Mutants of a minibinder against bacterial 7,8-dihydroneopterin aldolase

A proline midway along a largely nonpolar loop is the landmark of this site on 7,8-dihydroneopterin aldolase, a bacterial enzyme of folate synthesis. The binder is a 72-residue miniprotein that meets it with two helices and their connecting loop.

Target sequence: MDRIFLHGMRFMACHGALPHEREVPQAFEADAELRLDLCEAGETDDLRNTVNYAEVYELIRRVIEGVPKALIEALAEEAAAQILATFPRIRSVTLTVHKPAAPIAGIFADVGVSITRDRGQ

Starting binder sequence: NLIREKNIALAIKFIKFQVDINKDYADEIEEKLDSQIELFADIMGLSDDDIDYLKSVAKEFIEEVKEELANQ

Backbone model:
Amino acid sequence: MDRIFLHGMRFMACHGALPHEREVPQAFEADAELRLDLCEAGETDDLRNTVNYAEVYELIRRVIEGVPKALIEALAEEAAAQILATFPRIRSVTLTVHKPAAPIAGIFADVGVSITRDRGQ
Amino acid sequence: NLIREKNIALAIKFIKFQVDINKDYADEIEEKLDSQIELFADIMGLSDDDIDYLKSVAKEFIEEVKEELANQ
Repeated sequence: MDRIFLHGMRFMACHGALPHEREVPQAFEADAELRLDLCEAGETDDLRNTVNYAEVYELIRRVIEGVPKALIEALAEEAAAQILATFPRIRSVTLTVHKPAAPIAGIFADVGVSITRDRGQ
Repeated sequence: NLIREKNIALAIKFIKFQVDINKDYADEIEEKLDSQIELFADIMGLSDDDIDYLKSVAKEFIEEVKEELANQ
């Protein structure tokens, strides 16, 4: 299935289970992959036949920069749910949320979650 | 300006926390922390000079933790 993607969206926010994470912001990165049929939009060159990725970006920004959550799973879940509710053309969404500064003692490049939600699930 | 100074203060708190939770990896953490400082600064609009300063602060915190561990 065809897809629109937004990769590498970066935000500062205070998500996490630790008290310090609620007080001091850290970086989060989001990737979104939106599965829909793009054939008609491509053939007609008509904005009415696709999804405006600027609107998807703003939705994701509002979720990540909004209400603090303990879990990045909750961020991904809410963003996916709002995307499906807001954009009927989208059949499926994959949301990846990165938390590279996760408070884990160790050497790593990145930490994150990735979820896929289908319309009707 | 005031926003920049606040963001630098927040960056320093972030760095201190990261060094403290990784104290057992003090010899290995500098590259990870440099990457995290660059990301913080890029999003918050801090300058290359601010990044250099914050990296020097990180090195100071790392050396403090190494000294503390050597005294145990």

All structures here are computed, and each change in binding is a prediction model's assessment of the interface, not a measurement.

The proline is Pro103, in a target loop running from Pro100 to Phe108. The target also presents His20 and Glu23 in a helix, Val24 and Pro25 in another loop, and Arg10 to Met12, Gln26 and Ala27 in strands. Mutated positions always belong to the binder. Each mutant is made from and compared with the baseline, the best design so far.

Mutant 1 changes Ile29 to Val and Leu39 to Met, both in helix 2, and predicted affinity is about the same. Either residue at 29 only grazes the target's Ile107. Met39 keeps the leucine's contact with target Ala27 and exchanges Arg10 for Pro100, apparently an even trade. The starting design remains the baseline.

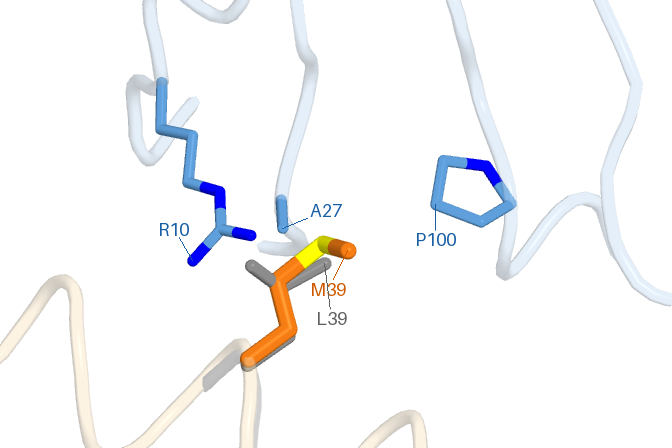
Leu39 to Met beside target Arg10, Ala27 and Pro100, with the old side chain gray, the new one orange and target residues blue. In every panel, a dashed line is a polar contact in that particular model; only those that persist from model to model count as bonds in the text.

Mutant 2, Lys13 to Arg in helix 1 with Phe40 to Leu in helix 2, also leaves predicted affinity essentially unchanged. Arg13 still lies against the target's Val24 and adds a salt bridge to Glu23, while Leu40 retains target Met12 and reaches Gln26. The added contacts bring no net benefit, and neither mutation is kept.

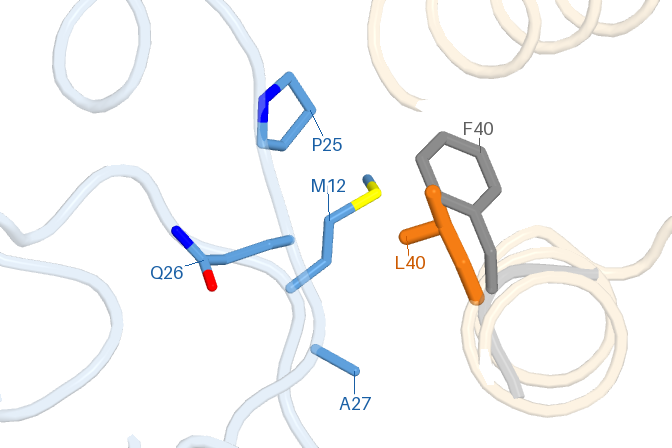
Phe40 to Leu with target Met12, Pro25, Gln26 and Ala27.

In mutant 3, Phe17 to Leu and Leu39 to Phe, predicted affinity falls sharply. The baseline's Phe17, in helix 1, rests against the target's His20 and Pro103, rings that suit an aromatic partner. Losing that fit or crowding position 39 could be responsible, but the mutant cannot be placed reliably enough to tell.

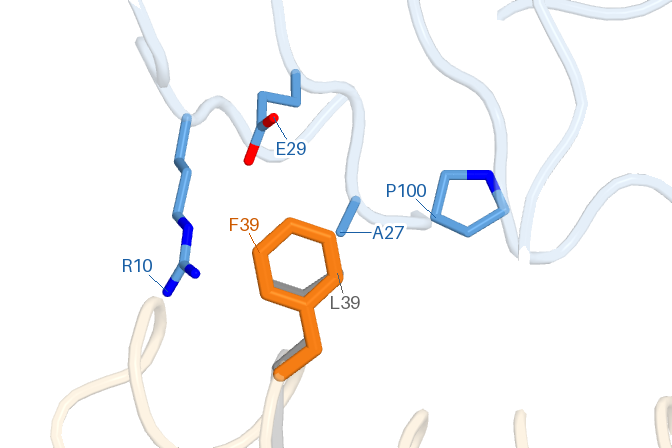
Leu39 to Phe with target Arg10, Ala27, Glu29 and Pro100.

Mutant 4 combines Phe14 to Val with Gln36 to Phe, and the fall in predicted affinity is again large. From opposite helices, both original residues touch the target's Ala101; Phe14 also meets Gln26, and Gln36 hydrogen-bonds to the Pro100 backbone. Valine has less reach and phenylalanine cannot form that bond, though no dependable complex emerges to check either explanation.

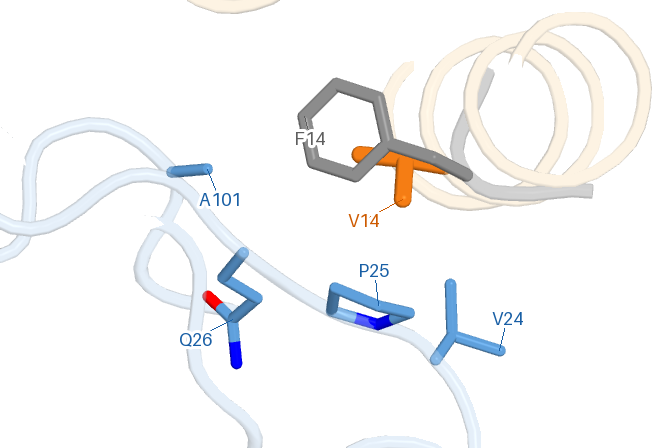
Phe14 to Val with target Val24, Pro25, Gln26 and Ala101.

With Lys32 to Arg and Leu39 to Asp, both in helix 2, mutant 5 falls in predicted affinity. Arg32 preserves the hydrogen bond to the target's Gly106 backbone but loses the lysine's packing on Phe108. Asp39 forms a salt bridge with target Arg10 and gives up Ala27. The charge pair seems insufficient to repay the lost nonpolar contact.

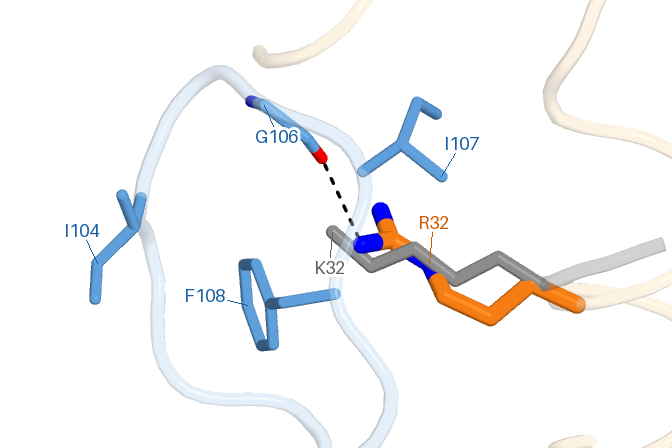
Lys32 to Arg with target Ile104, Gly106, Ile107 and Phe108.

Mutant 6 carries Lys32 to Gln and Gln36 to Asn, and predicted affinity rises. Gln32 hydrogen-bonds to the backbone of the target's Phe108 instead of Gly106. Asn36 loses the bond to Pro100 but stays against Ala101, and the binder's Ile29 now packs on target Ile107. Shorter, neutral side chains may let helix 2 settle against the loop. Both mutations enter the baseline.

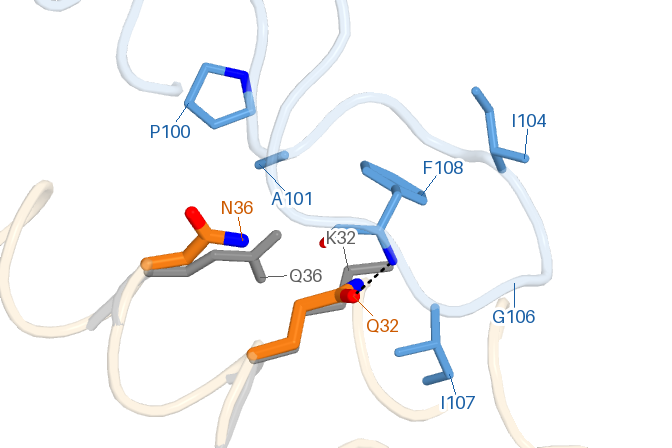
Lys32 to Gln and Gln36 to Asn along target Pro100, Ala101, Ile104 and Gly106 to Phe108.

Ile21 to Ala and Asn36 to Leu, in mutant 7, make predicted affinity fall steeply. Ile21, in helix 1, covers the target's Pro103, whereas alanine merely brushes Ala105. Leu36 adds target Pro100 to its Ala101 contact, and the binder's Phe14 leaves Gln26. Uncovering the proline is a plausible cost, although the leucine may contribute.

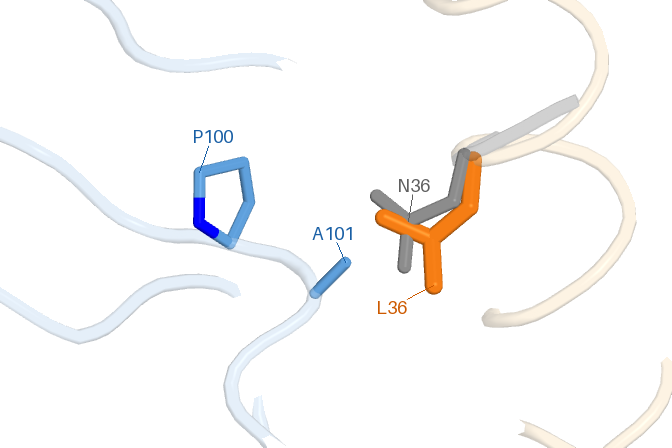
Asn36 to Leu with target Pro100 and Ala101.

Mutant 8 changes Asn22 to Phe, late in helix 1, and Tyr25 to Glu, in the binder's loop. Predicted affinity falls a long way. Phe22 packs on the target's Ile104 and Ala105 but forfeits the hydrogen bond to the Gly106 backbone. Tyr25 spans target Ala105 to Ile107, which glutamate hardly reaches, and the binder's Ile29 loses Ile107 too. A carboxylate is probably a poor cover for this nonpolar stretch.

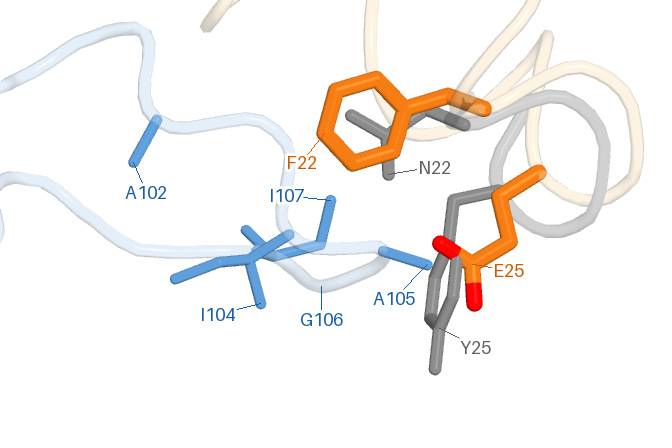
Asn22 to Phe and Tyr25 to Glu with target Ala102 and Ile104 to Ile107.

For mutant 9, Lys13 to Leu with Phe40 to Leu, predicted affinity falls. Leu13 keeps the target's Val24, Leu40 again touches Met12 and Gln26, and the binder's Gln32 gains a bond to the Gly106 backbone. These contacts do not explain the decline. Since Leu40 was tolerated alongside Arg13, positive charge at 13, near target Glu23, may matter, but that comparison involves an earlier baseline.

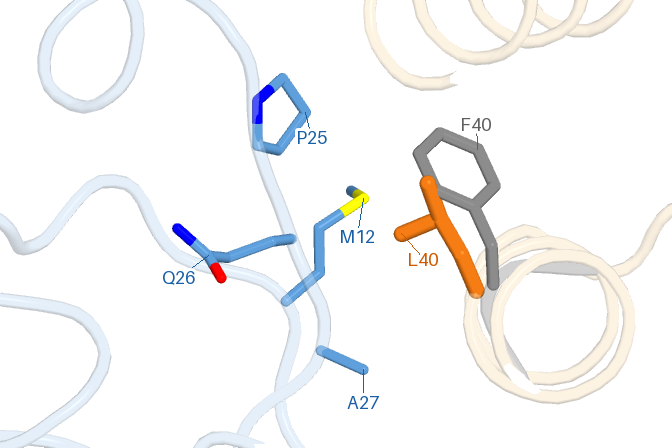
Phe40 to Leu with target Met12 and Pro25 to Ala27.

Mutant 10 pairs Phe17 to Glu with Glu28 to Asp, and predicted affinity falls. Glu17 holds the target's His20 but not Pro103. Asp28, in the binder's loop, still contacts target Ile107, and the binder's Ile21 picks up Ile104. Losing the ring against the proline is the likelier cause.

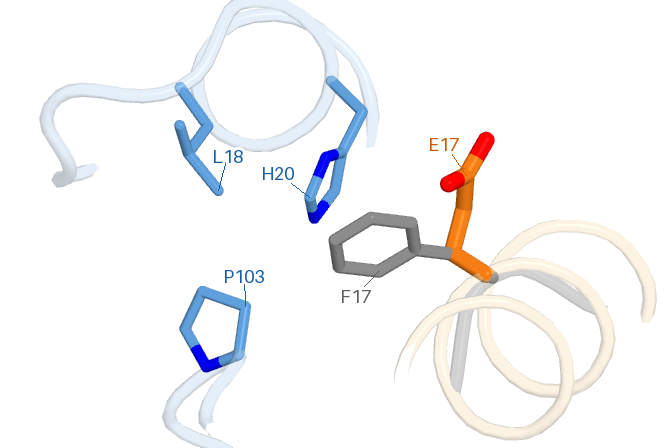
Phe17 to Glu with target Leu18, His20 and Pro103.

A large fall in predicted affinity follows Leu10 to Asp and Gln18 to Glu, the helix 1 mutations of mutant 11. Asp10 stays on the target's Pro25. Gln18 hydrogen-bonds to the Ala101 backbone, but Glu18 barely reaches Ala101 or Ala102, and the binder's Phe14 loses Gln26. Glutamate cannot donate to a backbone carbonyl, and both new charges face nonpolar residues, which may be costly.

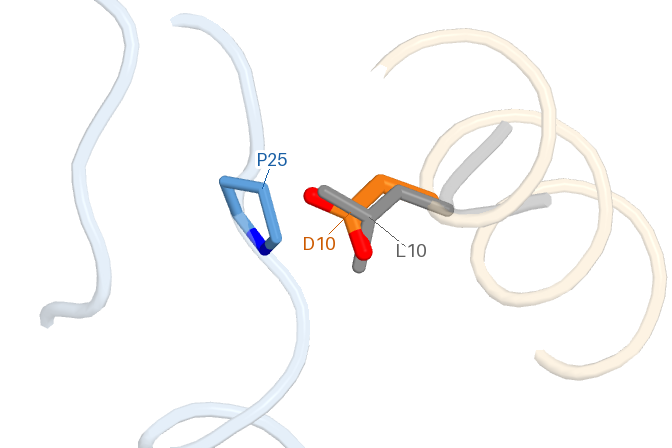
Leu10 to Asp with target Pro25.

In mutant 12, Leu10 to Asn and Phe17 to Tyr, predicted affinity falls markedly. Asn10 only skims the target's Val24 and Pro25, and the binder's Phe14 again loses Gln26. Tyr17 retains both His20 and Pro103, so any penalty from its hydroxyl is not apparent in the contacts.

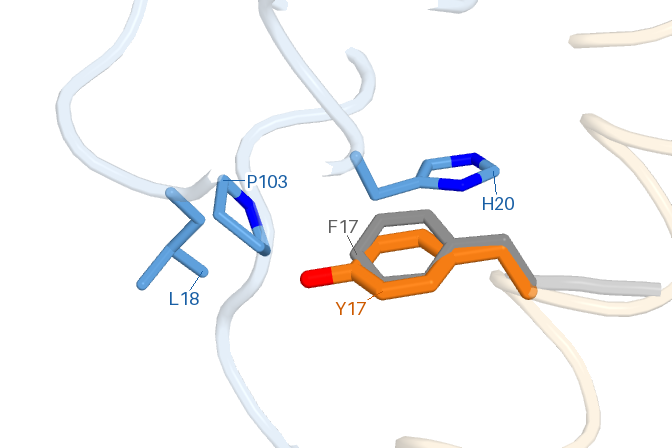
Phe17 to Tyr with target Leu18, His20 and Pro103.

Mutant 13 introduces Gln18 to His and Ile21 to Leu, and predicted affinity rises. His18 packs on the target's Ala101 in place of the hydrogen bond. Leu21, branching farther from the backbone than isoleucine, extends from Pro103 across Ile104 and Ala105, and this wider coverage may account for the gain. The binder's Phe14 loses Gln26 here too, so that contact appears dispensable. Both mutations are carried forward.

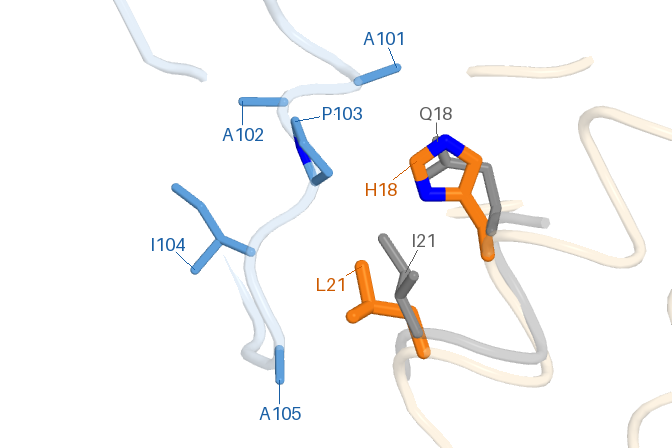
Ile21 to Leu and Gln18 to His along target Ala101 to Ala105.

Mutant 14, Leu10 to Asn with Met44 to Gln in helix 2, holds predicted affinity roughly level. Asn10 maintains contact with the target's Pro25, as Gln44 does with Met12. Both positions seem to accept an amide, which casts suspicion on Tyr17 in mutant 12, albeit in a different background. The baseline stands.

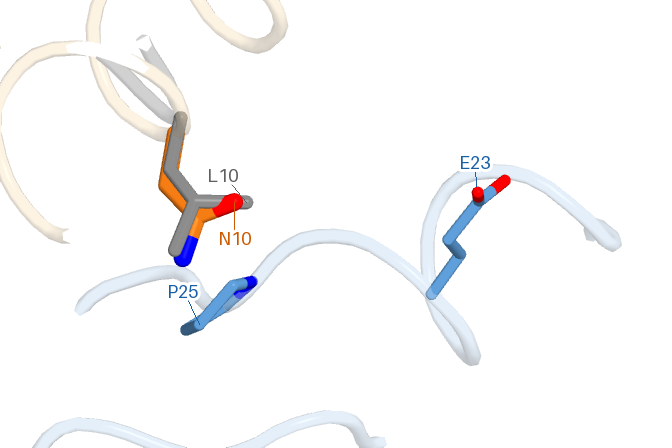
Leu10 to Asn with target Glu23 and Pro25.

With Phe40 to Ala and Met44 to Gln in mutant 15, predicted affinity rises. Both positions touch the target's Met12 before and after, so the contacts offer no clear reason. Gln44 brought no gain in the preceding pair, suggesting that reduced bulk at 40 helps. This mutant becomes the baseline.

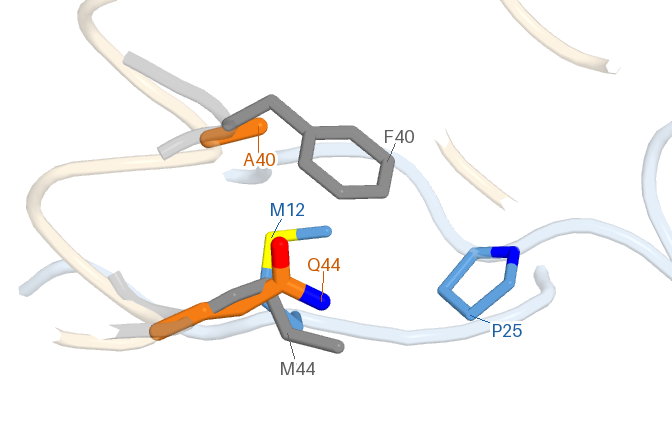
Phe40 to Ala and Met44 to Gln with target Met12 and Pro25.

Mutant 16 changes Phe17 to Asp and Leu21 to Pro, and predicted affinity falls heavily. Both side chains that cover the target's Pro103 are replaced, and proline is likely to disrupt helix 1. The binder's placement becomes too uncertain to assign new contacts.

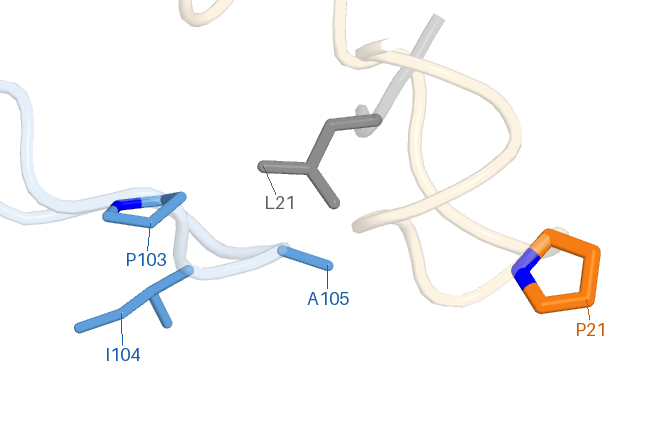
Leu21 to Pro, laid onto the baseline's pose, with target Pro103, Ile104 and Ala105.

Lys13 to Ala and Phe14 to Ala give mutant 17 a steep fall in predicted affinity. The contacts of Lys13 with target Val24 and of Phe14 with Ala101 give way to glancing ones with His20 and Val24. The binder's His18 also loses Ala101, suggesting that the larger side chains help seat helix 1.

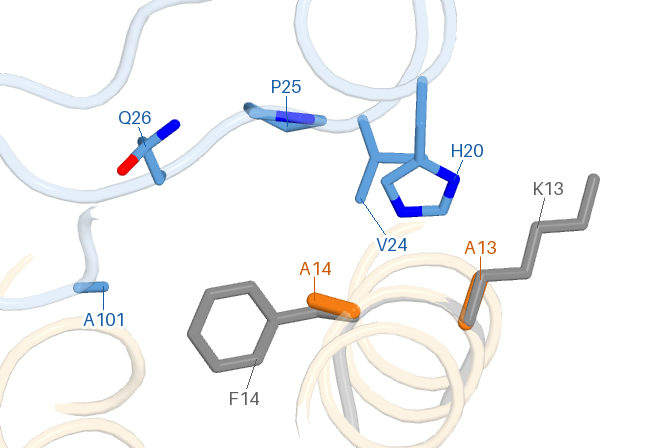
Phe14 to Ala and Lys13 to Ala with target His20, Val24 to Gln26 and Ala101.

In mutant 18, Asn22 to Gly and Asp42 to Trp, predicted affinity falls far below the baseline. Glycine removes the side chain bonded to the target's Gly106 backbone and may loosen the helix. Asp42, in helix 2, initially forms a salt bridge with target Arg10 but scarcely touches it in this baseline. No trustworthy arrangement is predicted, so the effect of tryptophan's bulk is unknown.

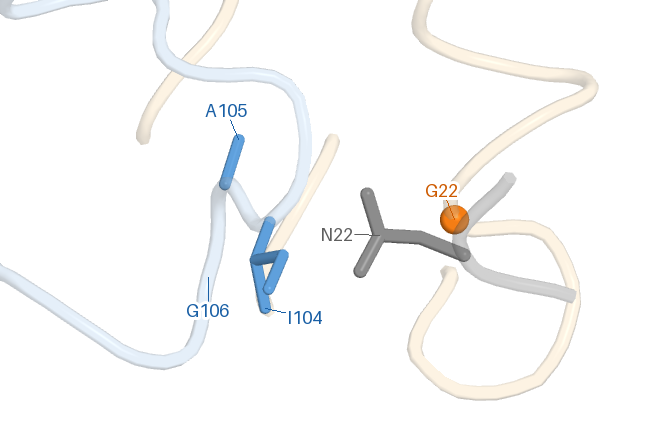
Asn22 to Gly with target Ile104, Ala105 and Gly106.

The best design is mutant 15, which carries Gln18 to His, Ile21 to Leu, Lys32 to Gln, Gln36 to Asn, Phe40 to Ala and Met44 to Gln. Its predicted affinity is far above that of the start, and its interface is modelled with confidence.

Final binder sequence: NLIREKNIALAIKFIKFHVDLNKDYADEIEEQLDSNIELAADIQGLSDDDIDYLKSVAKEFIEEVKEELANQ

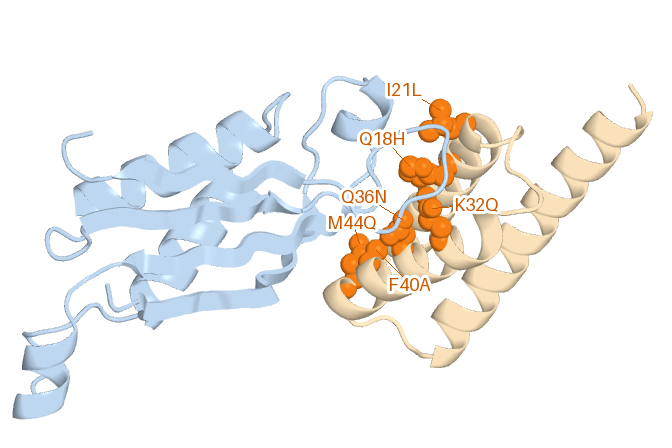
The final complex, with the target pale blue, the binder pale orange and side chains that differ from the start as orange spheres.

The predictions favor broad, uncharged coverage of the target loop around Pro103, with the caution that every mutation is tested in a pair. On the binder, that means Phe17 and Leu21 against the proline, Phe14 and His18 against Ala101, and Tyr25 along Ala105 to Ile107. Neutral amides suit positions 22 and 32, which bond to the target backbone at Gly106 and Phe108, and position 36, beside Ala101. A long, positive residue appears preferable at 13, near target Val24 and Glu23.

Against the target's strands, the predictions favor a medium-sized nonpolar residue at 39 and a small one at 40, beside the untested Ile43, while 10 and 44 tolerate amides. They disfavor stripping side chains from 14, 17, 21 or 22, placing acids against nonpolar patches, introducing proline into helix 1, and putting bulky hydrophobic residues at 36. New salt bridges to target Arg10 or Glu23 come with no predicted gain.